Mutating a helical minibinder against a DUF1851 protein

The starting design is a 73-residue minibinder that rests its first and third helices against a DUF1851 domain-containing protein from Bacteroidota. None of these binders has been made or tested, and every structure and binding effect here is computed.

Target sequence: MNSSLKIDDFNRTEDVTSEVLIKYSSRLPTQIVDIWKHYGFGTFLDGYLKVVNPDVYQDFLKNSFELWDSTCITLFATSMADLIVLKNGYLYFLNFRYKKFDVIAKDIKFFFIDIQDEEFLDEELEWNPYAKAKEKLGVPAFSECFGYEPILAAGGSEKIEKLKKVKLIEHINLIVQFTGKI

Starting design: LFEELSPEDQAEILDKMRKFLKRHGLEKYFSPVIAGALGSSDATDEERSILRDLIDFAGKKIEVKLYENRKKQ

The binder's first helix faces an acidic, largely helical surface, where Lys16, Lys19 and Arg23 form salt bridges with the target's Glu124, Glu123 and Asp114, respectively. Binder residues Phe20, His24, Ile50 and Asp53 gather around the target's Phe110. The third helix runs along the target's strands, with Phe57 against Val103, Ile104 and Ala105, Lys60 against Tyr90 and Val103, and Val64 and Tyr67 against Phe101. Binder Lys61 pairs with the target's Asp102 and hydrogen-bonds to the backbone of Val103.

All mutations are in the binder. Each variant is built on, and compared with, the best design so far, which I call the incumbent.

The first variant, Ser31→Gly with Phe57→Leu, is predicted to bind more tightly than the start. Position 31, in the second helix, has no steady contact with the target either way. Leu57 covers the same target residues as the phenylalanine, Val103 through Ala105, while binder Lys16 gains a salt bridge to the target's Asp102 and Lys61 gains one to Glu124. A smaller hydrophobic side chain may let the helix settle better against the strand, although the two mutations cannot be separated. Both are carried forward.

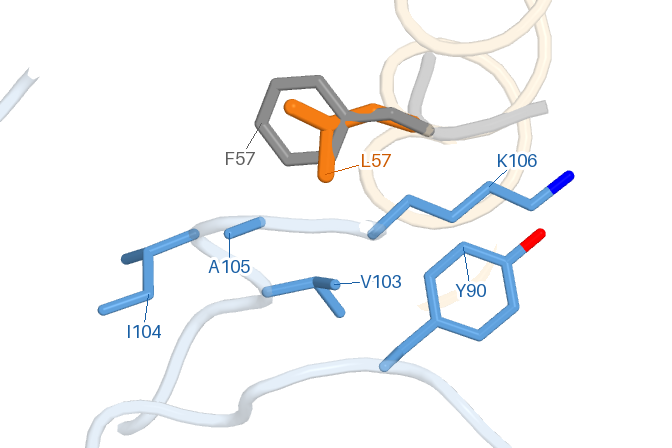
Phe57→Leu beside the target's Tyr90 and Val103 through Lys106, with the old side chain gray, the new one orange and target residues blue. Throughout, dashed lines are the polar contacts of just the one model drawn; only those that persist from model to model count as bonds in the text.

For Lys19→Glu, Phe20→Val and Asp56→Val, the computed verdict is much worse binding. Lys19 pairs with the target's Glu119 and Glu123, whereas glutamate puts a like charge beside Glu119. Val20 no longer reaches the target's Phe110. Val56 touches the target's Tyr90 and Lys106 but gives up the salt bridge to that lysine. Any of these could contribute, and none is kept.

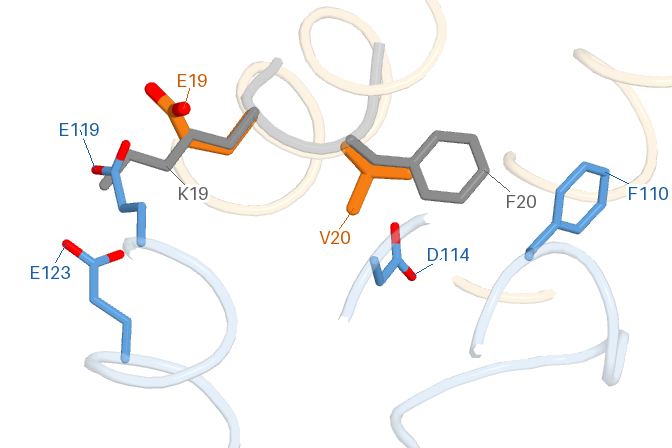
Lys19→Glu and Phe20→Val with the target's Phe110, Asp114, Glu119 and Glu123.

With Lys60→Leu and Glu68→Gln, the modelled binder grips the target better. Leu60 meets the same target residues as the lysine, Tyr90 and Val103, but offers these largely nonpolar neighbors an uncharged side chain. Farther along the third helix, Glu68 only grazes the target's Phe101, while Gln68 lies against it and hydrogen-bonds to its backbone. Binder Arg23 also gains a salt bridge to the target's Asp117. Either mutation could be responsible, and the pair joins the incumbent.

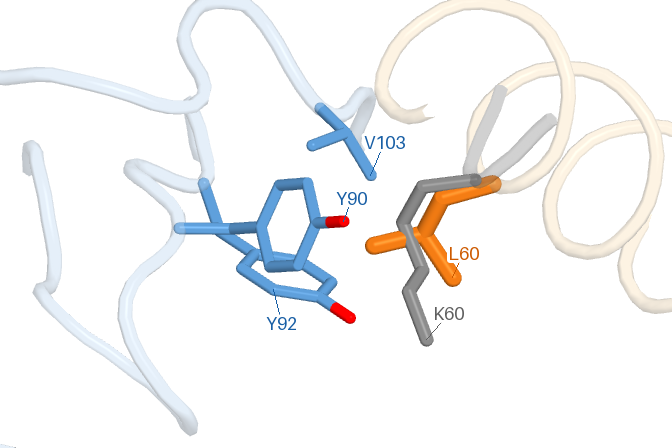
Lys60→Leu with the target's Tyr90, Tyr92 and Val103.

Together, Asp15→Tyr, Asp53→Glu and Leu57→Phe are predicted to make a far less potent binder. Tyr15 looks helpful locally, replacing a like-charge approach to the target's Glu123 with a hydrogen bond, but binder Lys19 loses its salt bridge to that glutamate. Glu53 loses the aspartate's pairing with the target's Lys106 and remains near the negative Asp107. Phe57 keeps its strand contacts and adds the target's Tyr90. The lost charge pairs or the returning bulk may outweigh the new contacts, and the incumbent stays.

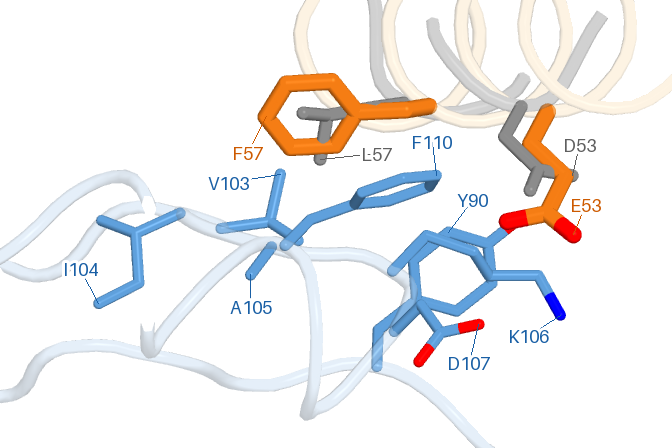
Leu57→Phe and Asp53→Glu with the target's Tyr90, Val103 through Asp107, and Phe110.

Given Leu60→Phe and Tyr67→Arg, the model expects greatly diminished binding. Phe60 retains the target's Tyr90 and Val103 and extends to Tyr92. Arg67, however, finds no lasting partner where the tyrosine lies against the target's Leu67 and Phe101. Losing that aromatic contact at the end of the interface is a plausible cause, though the larger ring at 60 may share the blame. Both are dropped.

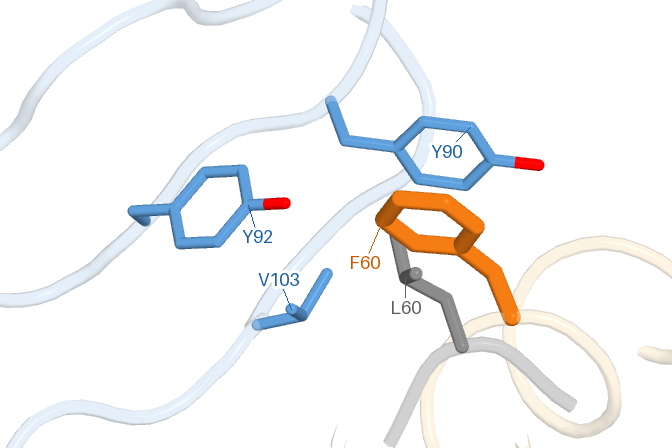
Leu60→Phe with the target's Tyr90, Tyr92 and Val103.

The variant with Lys19→His and Asp53→Tyr is predicted to be on par with the incumbent. His19 trades salt bridges for hydrogen bonds to the same target residues, Glu119 and Glu123. Tyr53 gives up the salt bridge to the target's Lys106 but hydrogen-bonds to the backbone of Lys106 and Asp107, stays against Phe110, and removes the like charge near Asp107. These polar replacements seem adequate, unless a gain is masking a loss. Neither is adopted.

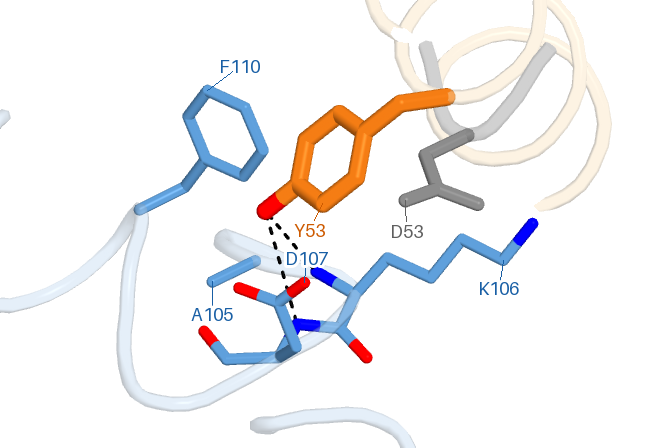
Asp53→Tyr with the target's Ala105, Lys106, Asp107 and Phe110.

For His24→Asn, Leu54→Gly and Lys65→Arg, the predicted verdict is improved binding. Asn24 keeps contact with the target's Phe110 but loses the histidine's contact with Ile113 and its hydrogen bond to Asp114. Position 54 stays clear of the target, Arg65 only brushes the target's Asp102, and binder Tyr67 gains a contact with the target's Glu66. The contacts do not explain the improvement well. All three mutations pass into the incumbent.

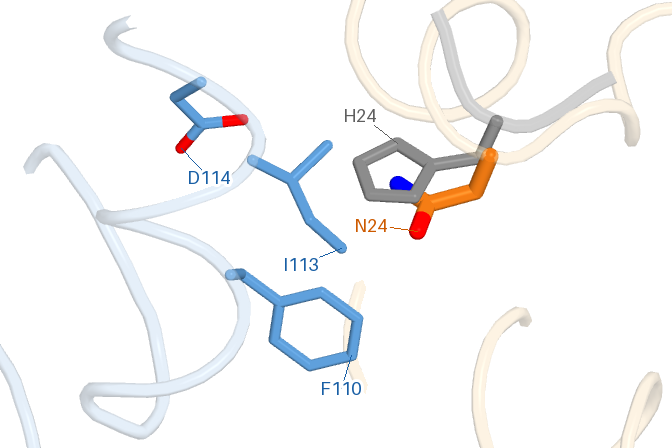
His24→Asn with the target's Phe110, Ile113 and Asp114.

With Phe20→Val and Lys61→Asn, the computed grip is much worse. Valine again falls short of the target's Phe110. Asn61 preserves the hydrogen bond to the backbone of the target's Val103, but a short, neutral amide cannot replace the lysine's salt bridges to Asp102 and Glu124. The variant thus gives up both an aromatic contact and a link between the target's strand and helix, and it is set aside.

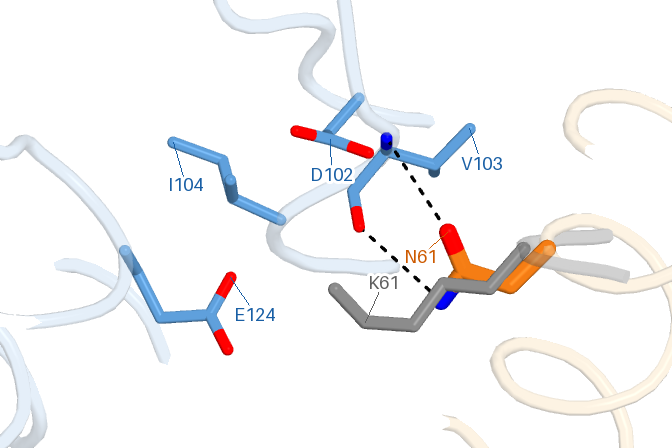
Lys61→Asn with the target's Asp102, Val103, Ile104 and Glu124.

Leu60→Ala with Gln68→Glu leaves predicted potency about equal. Even alanine reaches the target's Tyr90 and Val103, so leucine's full bulk appears unnecessary. Glu68 loses the backbone hydrogen bond to the target's Phe101 and most of its contact with Phe101 and Lys100, while binder Arg65 gains a salt bridge to the target's Asp102, which may compensate. The incumbent stands.

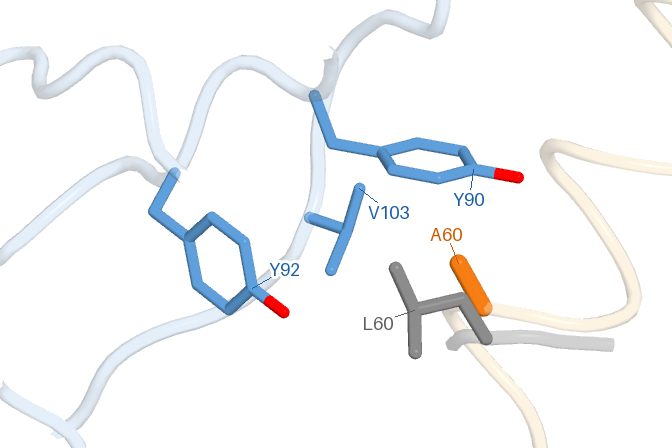
Leu60→Ala with the target's Tyr90, Tyr92 and Val103.

Given Leu57→Phe and Leu60→Pro, the model expects a large drop in binding. Phe57 now contacts the target's Tyr90 and Lys106 in place of Val103 through Ala105. Pro60 still touches the target's Tyr90 and Val103, but proline lacks the backbone amide hydrogen that a helix needs and tends to kink it. A distorted third helix could explain the shifted contacts, though the phenylalanine may be a liability of its own. Neither is retained.

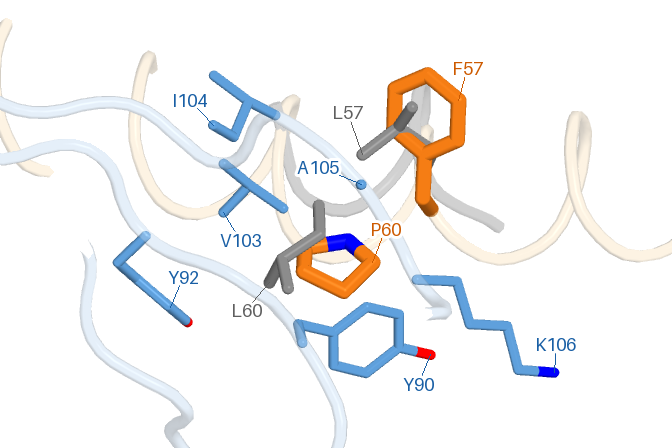
Leu57→Phe and Leu60→Pro with the target's Tyr90, Tyr92 and Val103 through Lys106.

The combination Ile50→Leu, Lys61→His and Gln68→Glu is predicted to bind far more loosely. Leu50 keeps contact with the target's Phe110, and Glu68 again only skims Phe101. His61 hydrogen-bonds to the target's Asp102 and the Val103 backbone, but the salt bridges to Asp102 and Glu124 are gone, and binder Lys16 and Arg23 lose contacts too. Since Glu68 has already appeared in a neutral variant, I suspect the missing charge at 61 most. The incumbent is unchanged.

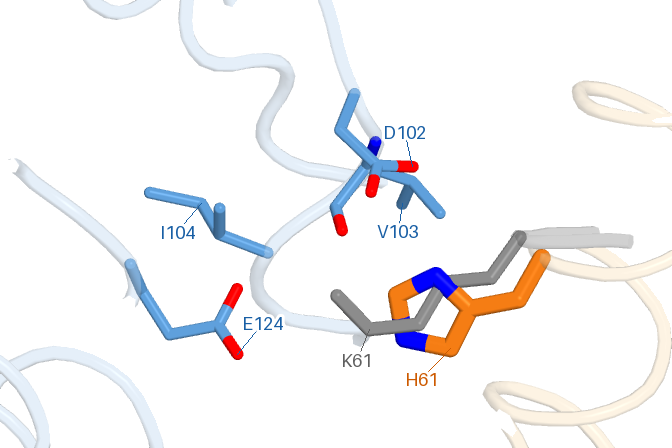
Lys61→His with the target's Asp102, Val103, Ile104 and Glu124.

For Lys19→Arg, Phe20→Leu and Lys61→Asn, the modelled verdict is sharply worsened binding. Arg19 stays on the target's acidic helix, moving its salt bridge from Glu123 to Glu124. Leu20, like valine, fails to hold the target's Phe110, and Asn61 again keeps the backbone hydrogen bond without the salt bridges. Being hydrophobic seems insufficient at 20, as does hydrogen bonding at 61, though their costs cannot be told apart here. The variant is discarded.

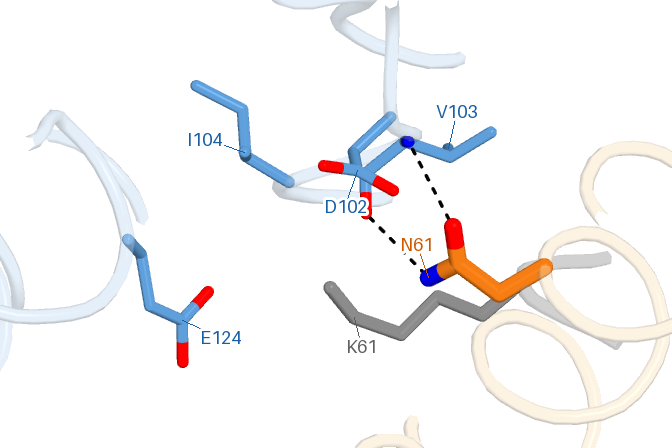
Lys61→Asn with the target's Asp102, Val103, Ile104 and Glu124.

With Asn24→Met and Gln68→Met, the predicted grip is about the same. Met24 adds the target's Ile113 to the Phe110 contact. Met68 remains against the target's Lys100 and Phe101 without the backbone hydrogen bond. Both positions seem to accept a flexible nonpolar side chain, and the incumbent stays.

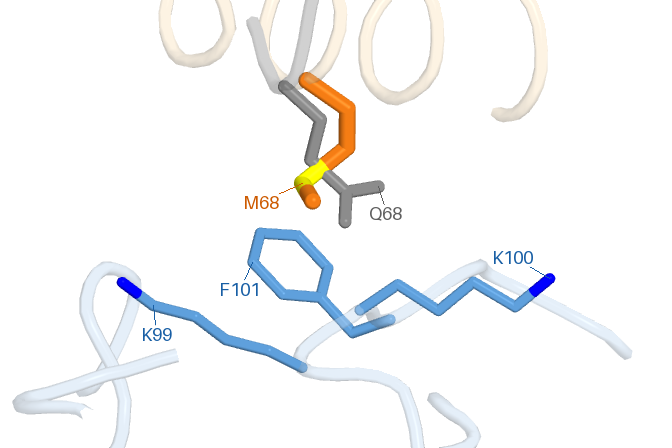
Gln68→Met with the target's Lys99, Lys100 and Phe101.

Glu47→Gln with Gln68→Glu gives a binder of similar computed potency. Position 47 has no stable target contact in either form. Glu68 loses the target's Lys100 but this time holds Phe101 and its backbone hydrogen bond. This is the cleanest look at position 68, and it suggests that glutamine matters little, so the earlier gain may owe more to Lys60→Leu. Neither mutation is taken up.

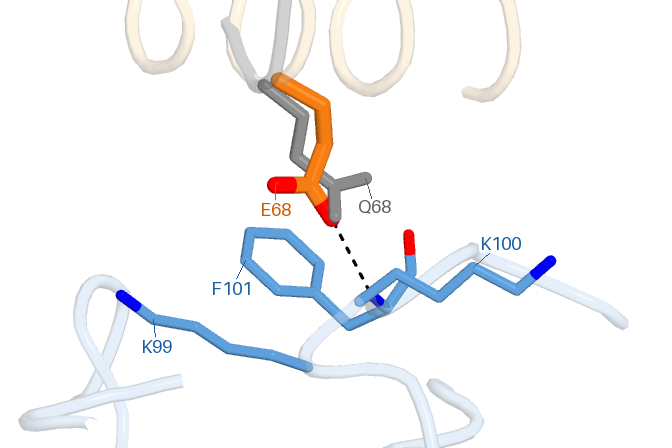
Gln68→Glu with the target's Lys99, Lys100 and Phe101.

Given Lys16→Arg and Leu60→Gly, the model expects essentially unaltered binding. Arg16 exchanges the salt bridge with the target's Asp102 for bridges to Glu123 and Glu124, and binder Arg65 picks up Asp102. Gly60 has only faint contact with the target's Tyr90 and Val103, and binder Asp53 and Asp56 lose their pairing with the target's Lys106. Either these contacts contribute modestly or the new salt bridges offset their loss. The incumbent remains.

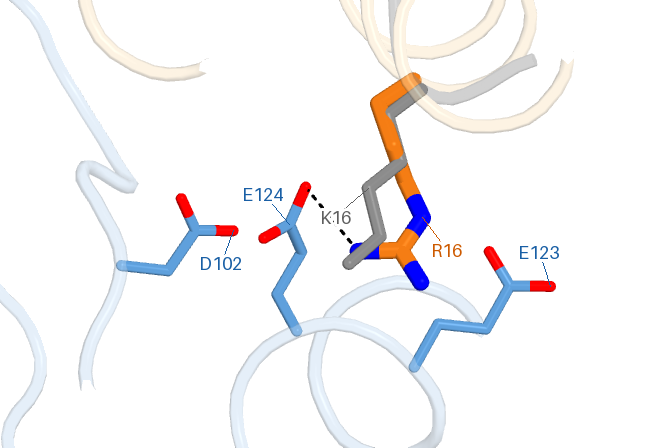
Lys16→Arg with the target's Asp102, Glu123 and Glu124.

Lys16→Arg with Asp56→Ala is predicted to match the incumbent. Here Arg16 pairs with the target's Asp102 and Glu124 and hydrogen-bonds to the backbone of Glu123. Ala56 still touches the target's Lys106 without a salt bridge. Either basic residue appears to serve at 16, and the charge at 56 looks dispensable, at least alongside the arginine. Neither mutation is carried forward.

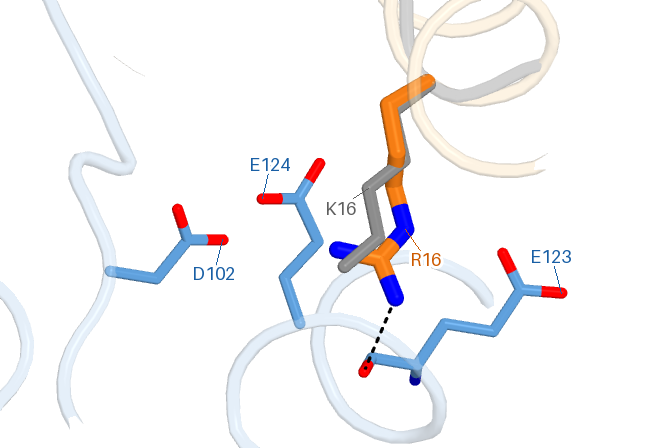
Lys16→Arg with the target's Asp102, Glu123 and Glu124.

For Asn24→His and Leu60→Lys, both returns to starting residues, the computed verdict is worsened binding. His24 recovers the target's Ile113 and the hydrogen bond to Asp114, and Lys60 meets Tyr90 and Val103 as leucine does, so lost contacts are not the explanation. Because alanine and glycine appear tolerated at 60, I would infer a cost for putting a charge against that nonpolar patch, though His24 could also contribute. Both are left out.

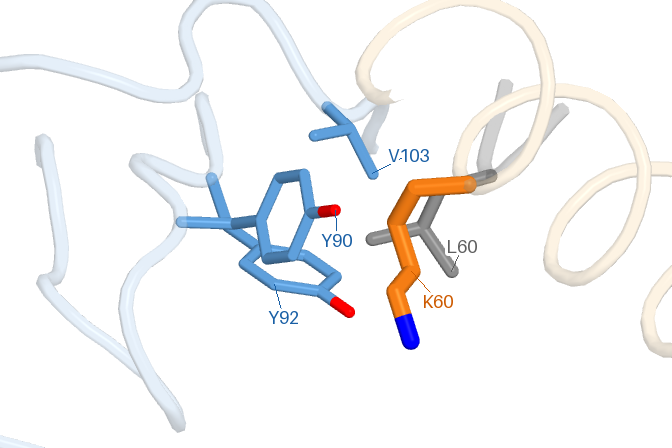
Leu60→Lys with the target's Tyr90, Tyr92 and Val103.

The best design overall is the seventh variant, which carries His24→Asn, Ser31→Gly, Leu54→Gly, Phe57→Leu, Lys60→Leu, Lys65→Arg and Glu68→Gln. It is predicted to bind far better than the start, with a confidently modelled interface.

Final design: LFEELSPEDQAEILDKMRKFLKRNGLEKYFGPVIAGALGSSDATDEERSILRDGIDLAGLKIEVRLYQNRKKQ

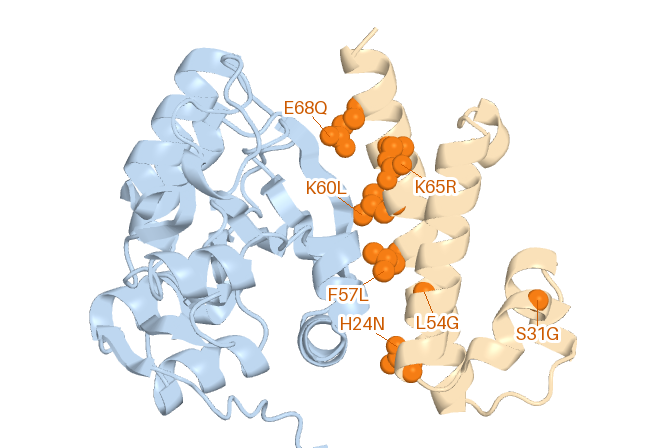
The whole final complex, with the target pale blue, the binder pale orange and side chains that differ from the start as orange spheres.

Every variant changes several residues, so the lessons for individual positions are inferences. On the binder's first helix, the predictions favor phenylalanine at 20 against the target's Phe110, with basic residues at 16, 19 and 23 facing the acidic surface, although histidine seems acceptable at 19. On the third helix, they favor leucine at 57 over the target's Val103 through Ala105, an uncharged residue such as leucine at 60, lysine at 61 spanning the target's Asp102 and Glu124, and tyrosine at 67 against the target's Leu67 and Phe101. Binder positions 24, 56 and 68 look more permissive.

The predictions argue against a smaller aliphatic residue at binder position 20, loss of the positive charge at 61, an acid at 19, phenylalanine at 57, lysine, proline or possibly phenylalanine at 60, and arginine at 67. Extra contacts alone do not reliably help. What the models favor is nonpolar side chains that fit the target's hydrophobic patches, with positive charges placed to reach its carboxylates.